# Side-chain swaps in a minibinder against a JAB domain protein

The target was a JAB domain-containing protein from Alphaproteobacteria.

Target sequence: MCVETNVSMTQVLVPKSVLDKIREHENNWPRLSERGGLLLGYRKNDAIQIDSATFPGRWDYATPTLFRRSEQGHKLRALREWVRSGQTIDWVGEWHTHPGGVAEPSFVDRRSWRRIAGHTKRLMAFLIFNDTQMYAGLQSPHVSRVKKLTLDEENDVAKLFT

Starting minibinder: MKLSKIEKIELYIRISSDSKAFSPETAAEILEDFLDKYLGSSAKDKLSKSKAKNFEKQIEWLFDNGYIEDDDQ

A model of the two together, with the target as the first chain:
């Protein structure tokens, strides 16, 4: 095996604290609809290190008007962290759930991910969760197909997908 | 002592992170879109009369005044 320790290898590093918060959120909120948030962290070449995420609140579940306002609220929460970090913590992706479904992207997910990466013109990480499994993928703005990643290494604080 | 793949990546990315999805241009677009579509006229008037006269202060003003749901941090 040629182990590529250089920056060209696609990688997503996910803190277990972020994974734990996503699972805590799922346990505390209705599981009938897909919900999600933004992923924040650092990007270098083909690697993303997730630092934190935004999470659904009451407005995400209340009414269509409050839901739409809350979607923009997620962006403003991310933007606030970007500002507070001196523009170092960035928008690096999105997470969402498939309650009762497969932890794999749908056609709609794939289209949305291409649109997001095309808009940002940057590599973006995407996570999907169901009750027991998760999906991790990387969408480049230069290709149409998201790259599915698999768990490579895990320690007590993080999981590395490559 | 030998660093794991995770430790090497954390060190590498943290030291050298360089590519950004956010820019001053896209950040301004996000804030302007929110103000235009989701902030009522009463709230817009309060903001215009406030001391929040730049982009960064306007973001904080929106959170401080409850126009955006916070993560309680």
């Amino acid at each position: 095996m040629c182990v590529e320790t250089n920056v060209s290898m696609t990688q997503v590093l996910v803190p277990k604290s972020v994974l734990d918060k996503i699972r805590e959120h799922e346990n505390n909120w209705p599981r009938l609809s897909e919900r999600g948030g933004l992923l924040l962290g650092y990007r270098k070449n083909d690697a993303i290190q997730i630092d934190s995420a935004t999470f659904p609140g009451r407005w995400d579940y209340a009414t269509p008007t409050l839901f739409r306002r809350s979607e923009q609220g997620h962006k403003l929460r991310a933007l606030r962290e970007w500002v507070r970090s001196g523009q170092t913590i960035d928008w690096v992706g999105e997470w969402h759930t498939h309650p009762g479904g497969v932890a794999e992207p749908s056609f709609v997910d794939r289209r949305s991910w291409r649109r997001i990466a095309g808009h940002t013109k940057r590599l973006m990480a995407f996570l999907i969760f169901n009750d027991t499994q998760m999906y991790a993928g990387l969408q480049s703005p230069h290709v149409s197909r998201v790259k599915k990643l698999t768990l490579d290494e895990e320690n007590d604080v993080a999981k590395l997908f490559t | 002592m030998k660093l794991s793949k995770i430790e090497k990546i954390e060190l590498y990315i943290r030291i050298s992170s360089d590519s950004k999805a956010f820019s001053p241009e896209t950040a301004a677009e996000i804030l302007e879109d929110f103000l235009d579509k989701y902030l009522g006229s009463s709230a817009k008037d309060k903001l215009s009369k406030s001391k929040a006269k730049n982009f960064e202060k306007q973001i904080e003003w929106l959170f401080d005044n409850g126009y955006i749901e916070d993560d309680d941090q």

All structures and binding outcomes here were predicted from models of the interface, not measured.

## The first helix, central loop and tail

The first variant combined Y12L and D71Q. Binder Y12 had packed against target V7 and K44 and hydrogen-bonded to N45, while binder D71 formed a salt bridge with target R77. The modelled complex appeared about as stable as the parent's, so the parent stayed. L12 kept only K44, while Q71 hydrogen-bonded to target R77 and the F55 backbone, perhaps making up for the lost charge pair.

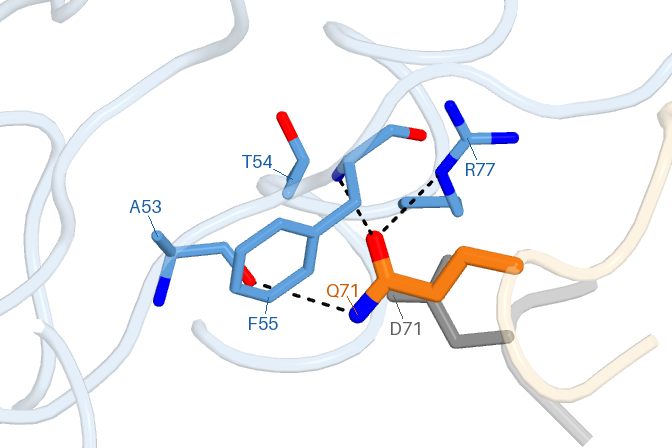
D71Q beside target T54, F55 and R77, with the old side chain gray, the new one orange and target residues blue. The close-ups each come from a single predicted structure, whose polar contacts are dashed; the text goes by what most predictions agree on, which may be fewer bonds.

Next came A21P and F22H in the central loop. Both original backbones had hydrogen-bonded to target D90, with binder A21 against target W91 and T120, and binder F22 among target A78, L79, W82 and W91. The prediction placed this variant below the parent. The binder docked differently, and neither new residue held a steady contact. Proline lacks a backbone NH and histidine is more polar than phenylalanine, so either could have unseated the loop.

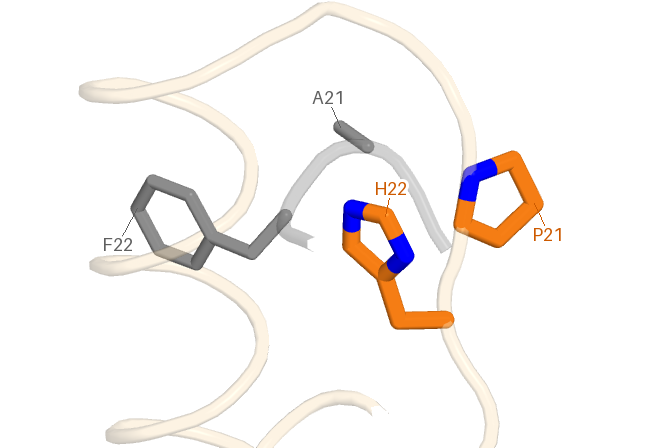
A21P and F22H, with the old binder overlaid on the new pose and no target residue near enough to draw.

I13H and F63D replaced an isoleucine touching target Y42, A47 and Q49 and a phenylalanine lying across target L76, R77 and R80. Predicted affinity was essentially unchanged, and neither swap was kept. H13 hydrogen-bonded to target Q49, and D63 made salt bridges with target R80 and R84. Charge pairing plausibly stood in for aromatic packing on this arginine-rich surface.

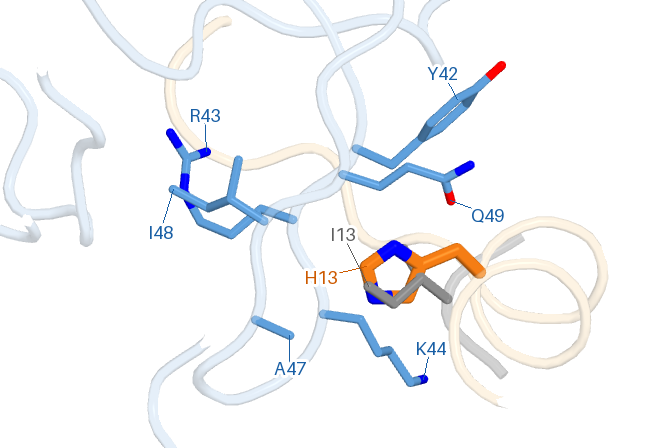
I13H among target Y42, K44, A47 and Q49.

## The helices and their neighboring loops

I6V came with L62N. Binder I6 had nestled among target L13, E153, E154, A158 and L160, whereas binder L62 only grazed target L76. The complex was predicted to be far less stable than the parent's, and no reliable binding arrangement emerged. Valine may have underfilled its site, or asparagine may have weakened the binder's own helix.

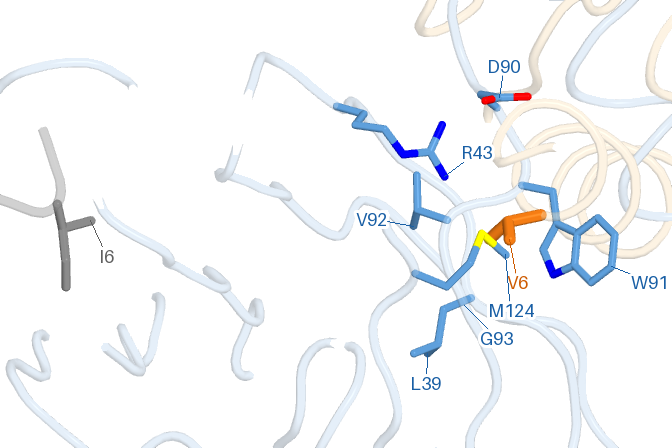
I6V overlaid on the parent's pose, with target R43, D90, W91 and M124 drawn.

I6Y and F63K changed that same isoleucine and the phenylalanine over target L76, R77 and R80. This variant ranked far below the parent in the modelling, with no trustworthy pose. Tyrosine might have been too bulky, and lysine, unlike the earlier aspartate, would have brought positive charge toward the target's arginines.

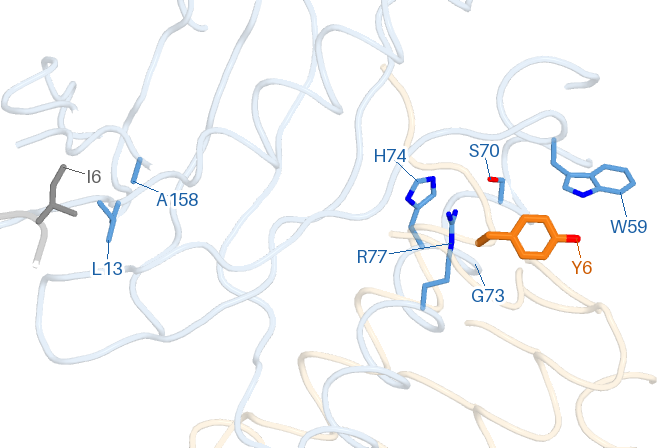
I6Y overlaid on the parent's pose, with target L13, W59, R77 and A158 drawn.

E10D and F22L altered a glutamate resting on target L13 and the ring beside target W82 and W91. The pair was predicted to reduce affinity. The pose changed, leaving both new residues without lasting contacts. Leucine is hydrophobic but lacks a flat aromatic face, and aspartate is shorter and poorer in helices than glutamate, so either could have contributed.

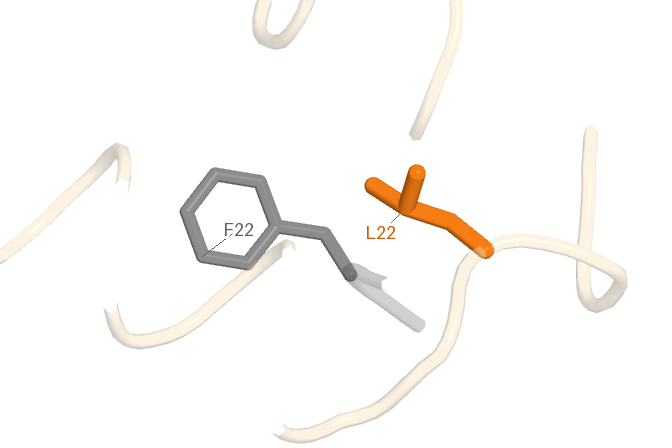
F22L, with the old binder overlaid on the new pose and no target residue within drawing range.

In helix 2, L31Q and Y38T replaced a leucine that brushed target L76 and a tyrosine packed against target R68, R69 and Q72. The computed complex looked much less stable than the parent's, and its geometry was uncertain. Threonine probably could not cover the tyrosine's surface, though glutamine may also have disturbed the binder's core.

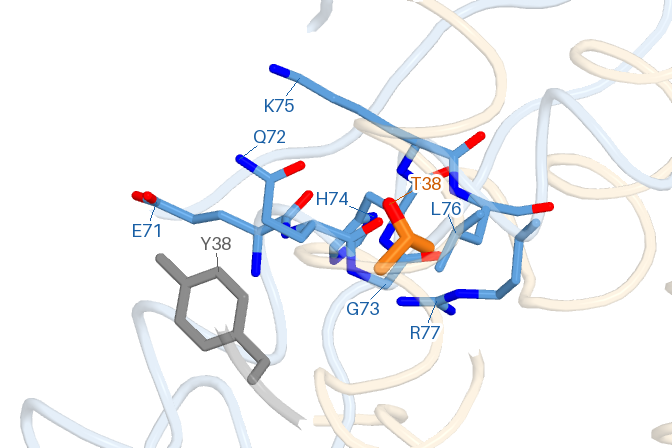
Y38T overlaid on the parent's pose, near target Q72, K75 and L76.

I9A was paired with Y12L. Binder I9 had touched target Q11 and L160, and binder Y12 had touched target V7, K44 and N45. The calculation put the variant level with the parent, which was retained. A9 made only glancing contacts and L12 no steady ones, suggesting that neither original side chain was essential.

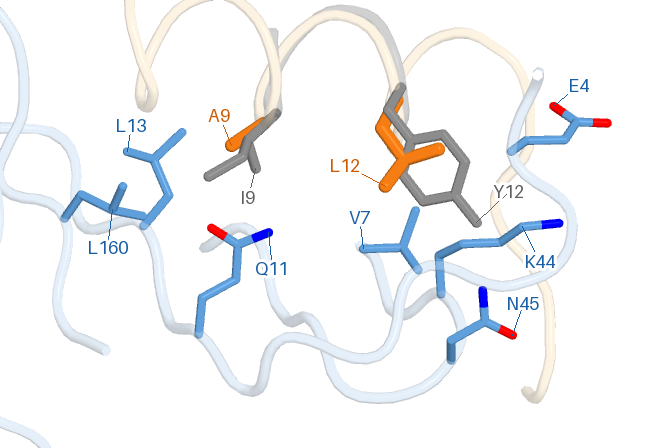
Y12L and I9A near target V7, Q11, K44, N45 and L160.

## The arginine patch and the aromatic pocket

F63H and D70N changed the ring on target L76, R77 and R80 and an aspartate salt-bridged to R80. Affinity was expected to fall sharply, and the model found no dependable pose. The pair gave up both hydrophobic packing and a negative charge without the compensation F63D had offered, which may explain the drop.

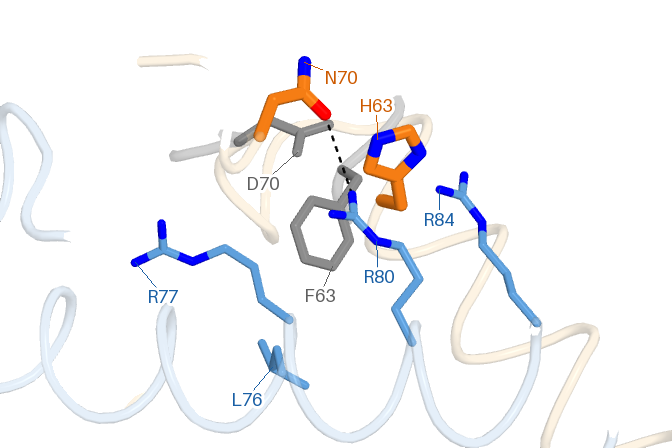
F63H and D70N beside target L76, R77, R80 and R84.

E10F and F22W enlarged the binder's contact with target L13 and its ring in the pocket formed by target A78, L79, W82 and W91. The modelled complex appeared less stable than the parent's, and the binder could not be placed with confidence. With histidine and leucine, this hinted that the pocket suited phenylalanine's particular shape, although E10F could also have been responsible.

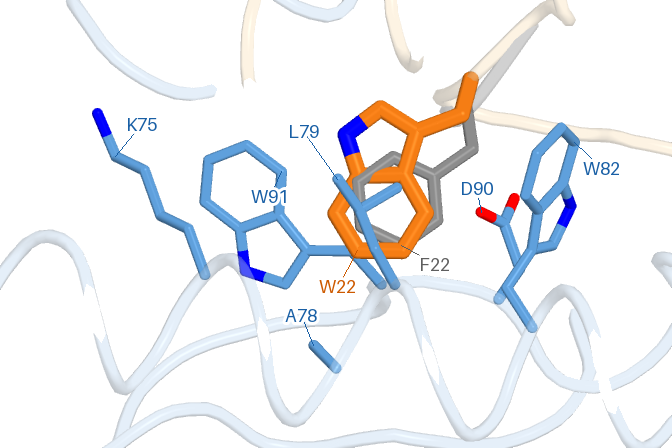
F22W among target A78, L79, W82 and W91.

F22H and F63W changed both phenylalanines, one beside target W82 and W91 and the other over target L76, R77 and R80. The prediction fell far below the parent, with no credible pose. Polarity in the pocket, extra bulk against the arginines, or both may have been the cause.

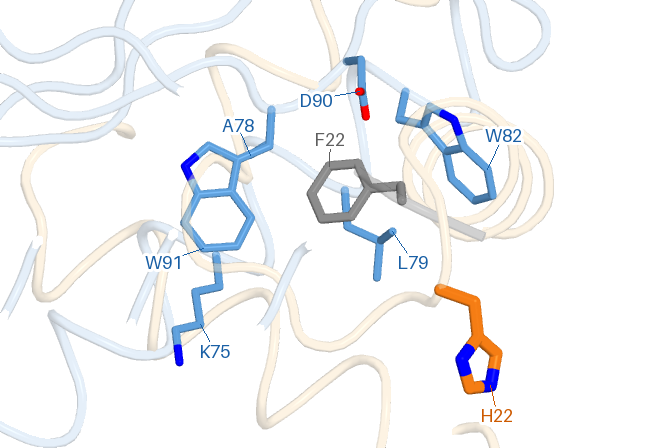
F22H overlaid on the parent's pose, near target L79, W82, D90 and W91.

## The central loop and helix 4

S17Q came with I59Q. Binder S17 had touched target Y42 and hydrogen-bonded to the R43 backbone, while binder I59 packed on target L79 and R80. A large loss of affinity was predicted, and docking was unresolved. Glutamine might have crowded the serine's site or been too polar beside target L79.

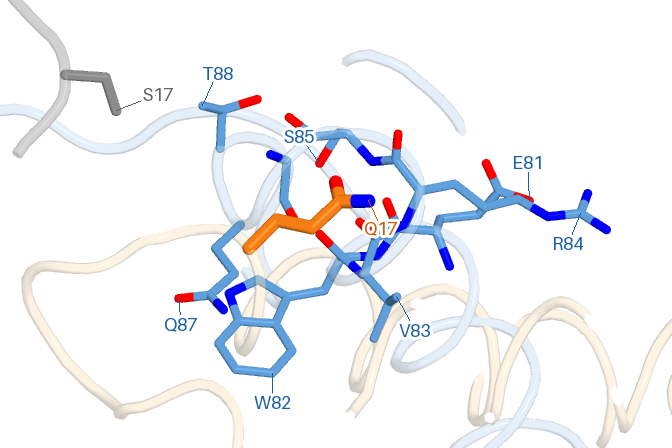
S17Q overlaid on the parent's pose, with target W82, V83, R84 and Q87 drawn.

S23G and E56V replaced a serine that skimmed target W82 and a glutamate lying on target V83. The complex appeared far less stable than the parent's in the model, which gave no reliable pose. Such modest contacts did not explain so large a drop. Glycine's flexibility or valine's lower helix propensity may have mattered.

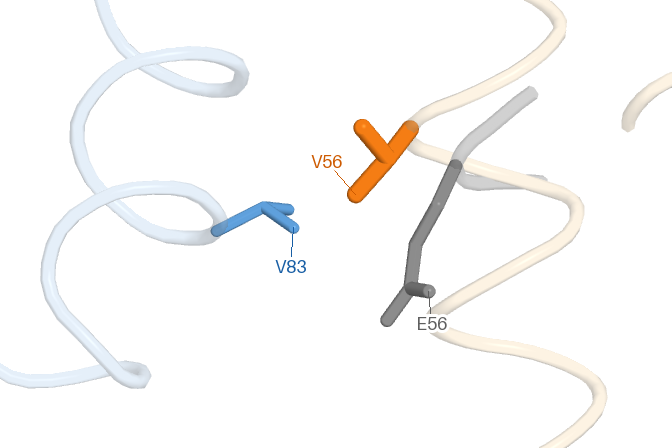
E56V beside target V83.

Y12L returned with K20Q. Binder Y12 had contacted target V7, K44 and N45, while binder K20 made only slight contact with target R43, D90 and R122. The prediction placed this variant above the parent, and it became the new parent. L12 packed on target K44. Q20 hydrogen-bonded to target W82 and the backbones of Q87 and T88, and its own backbone bonded to R122. That network, and removing a positive charge near two arginines, offered a plausible explanation. Y12L had appeared in two neutral pairs, but K20Q was never tested alone, so the gain belonged to the combination.

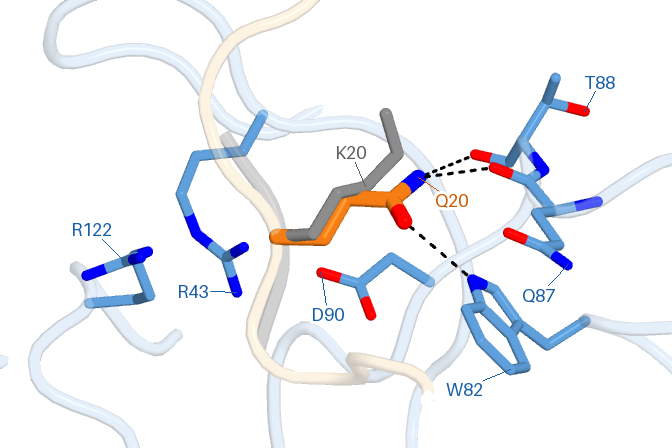
K20Q among target R43, W82, Q87, T88, D90 and R122.

On this parent, E56F and D70H changed the contact with target V83 and the salt bridge to target R80. The swaps were expected to weaken binding greatly, and no convincing pose remained. As with D70N, losing the negative charge was a possible cause, but the added phenylalanine could not be excluded.

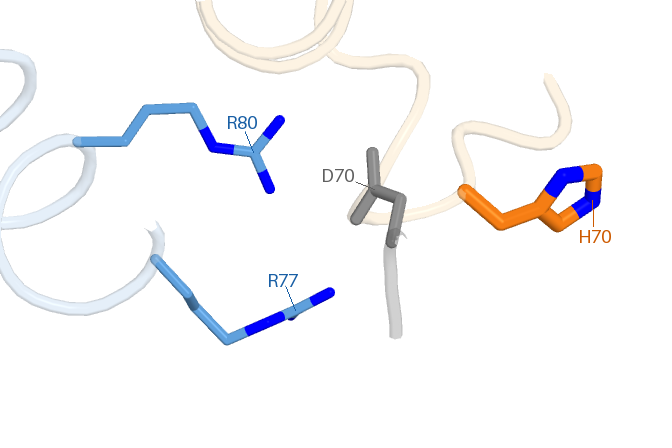
D70H overlaid on the parent's pose, near target R77 and R80.

E10Q and E56K replaced the glutamates touching target L13 and V83. The computed complex seemed as stable as the parent's, so the parent stood. Both contacts survived, suggesting that these sites accepted long, flexible side chains without needing a negative charge.

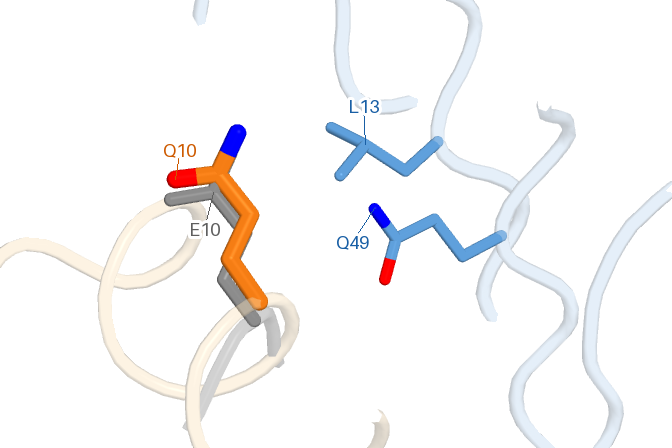
E10Q beside target L13 and Q49.

## The loop and tail contacts

A21V was combined with I68V. Binder A21 had packed on target W91 and T120, with a backbone bond to D90, and binder I68 touched target G73 and L76. The variant was predicted to rank above the parent, and both swaps were kept. V21 preserved the alanine's contacts and added target R122, while V68 retained its two partners. Valine may have filled the loop site better, though neither swap was isolated.

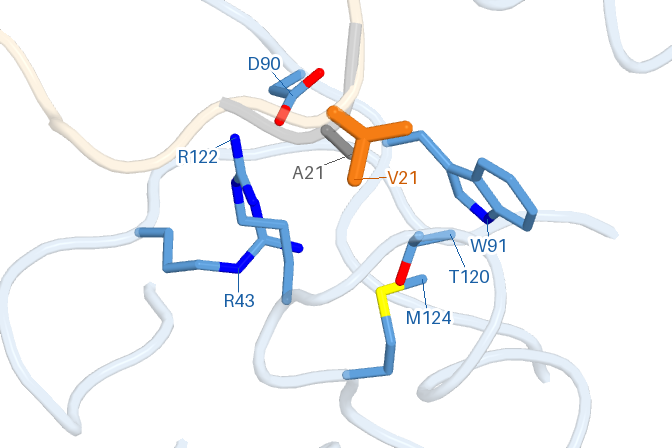
A21V among target D90, W91, T120 and R122.

## What the target favored

The best design carried Y12L, K20Q, A21V and I68V. It was predicted to bind far better than the start, with a confidently modelled interface.

Final sequence: MKLSKIEKIELLIRISSDSQVFSPETAAEILEDFLDKYLGSSAKDKLSKSKAKNFEKQIEWLFDNGYVEDDDQ

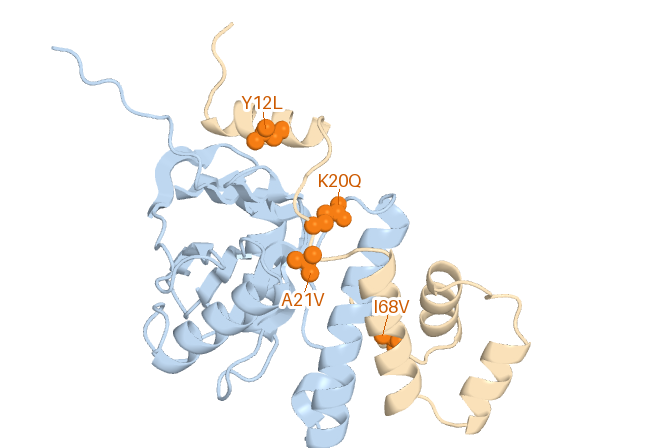
The final complex, with the target pale blue, the binder pale orange and side chains that differ from the start as orange spheres.

Because swaps came in pairs, these preferences remain inferences. In the binder's central loop, the predictions favored glutamine at 20 bonding around target W82, valine at 21 against target W91, and phenylalanine at 22, with backbone bonds to target D90 intact. Every variant replacing binder F22 fared worse.

Elsewhere, they favored keeping binder I6 against target L13 and L160, binder Y38 against target R69 and Q72, and binder I59 against target L79. The target's arginine patch suited aspartate at binder position 70 and either phenylalanine or aspartate at 63. Binder positions 9, 12, 13 and 71 looked more forgiving, while 10 and 56 tolerated long polar side chains.

The models argued against proline at binder position 21, resizing binder I6, putting lysine, histidine or tryptophan at 63, and removing the charge facing target R80.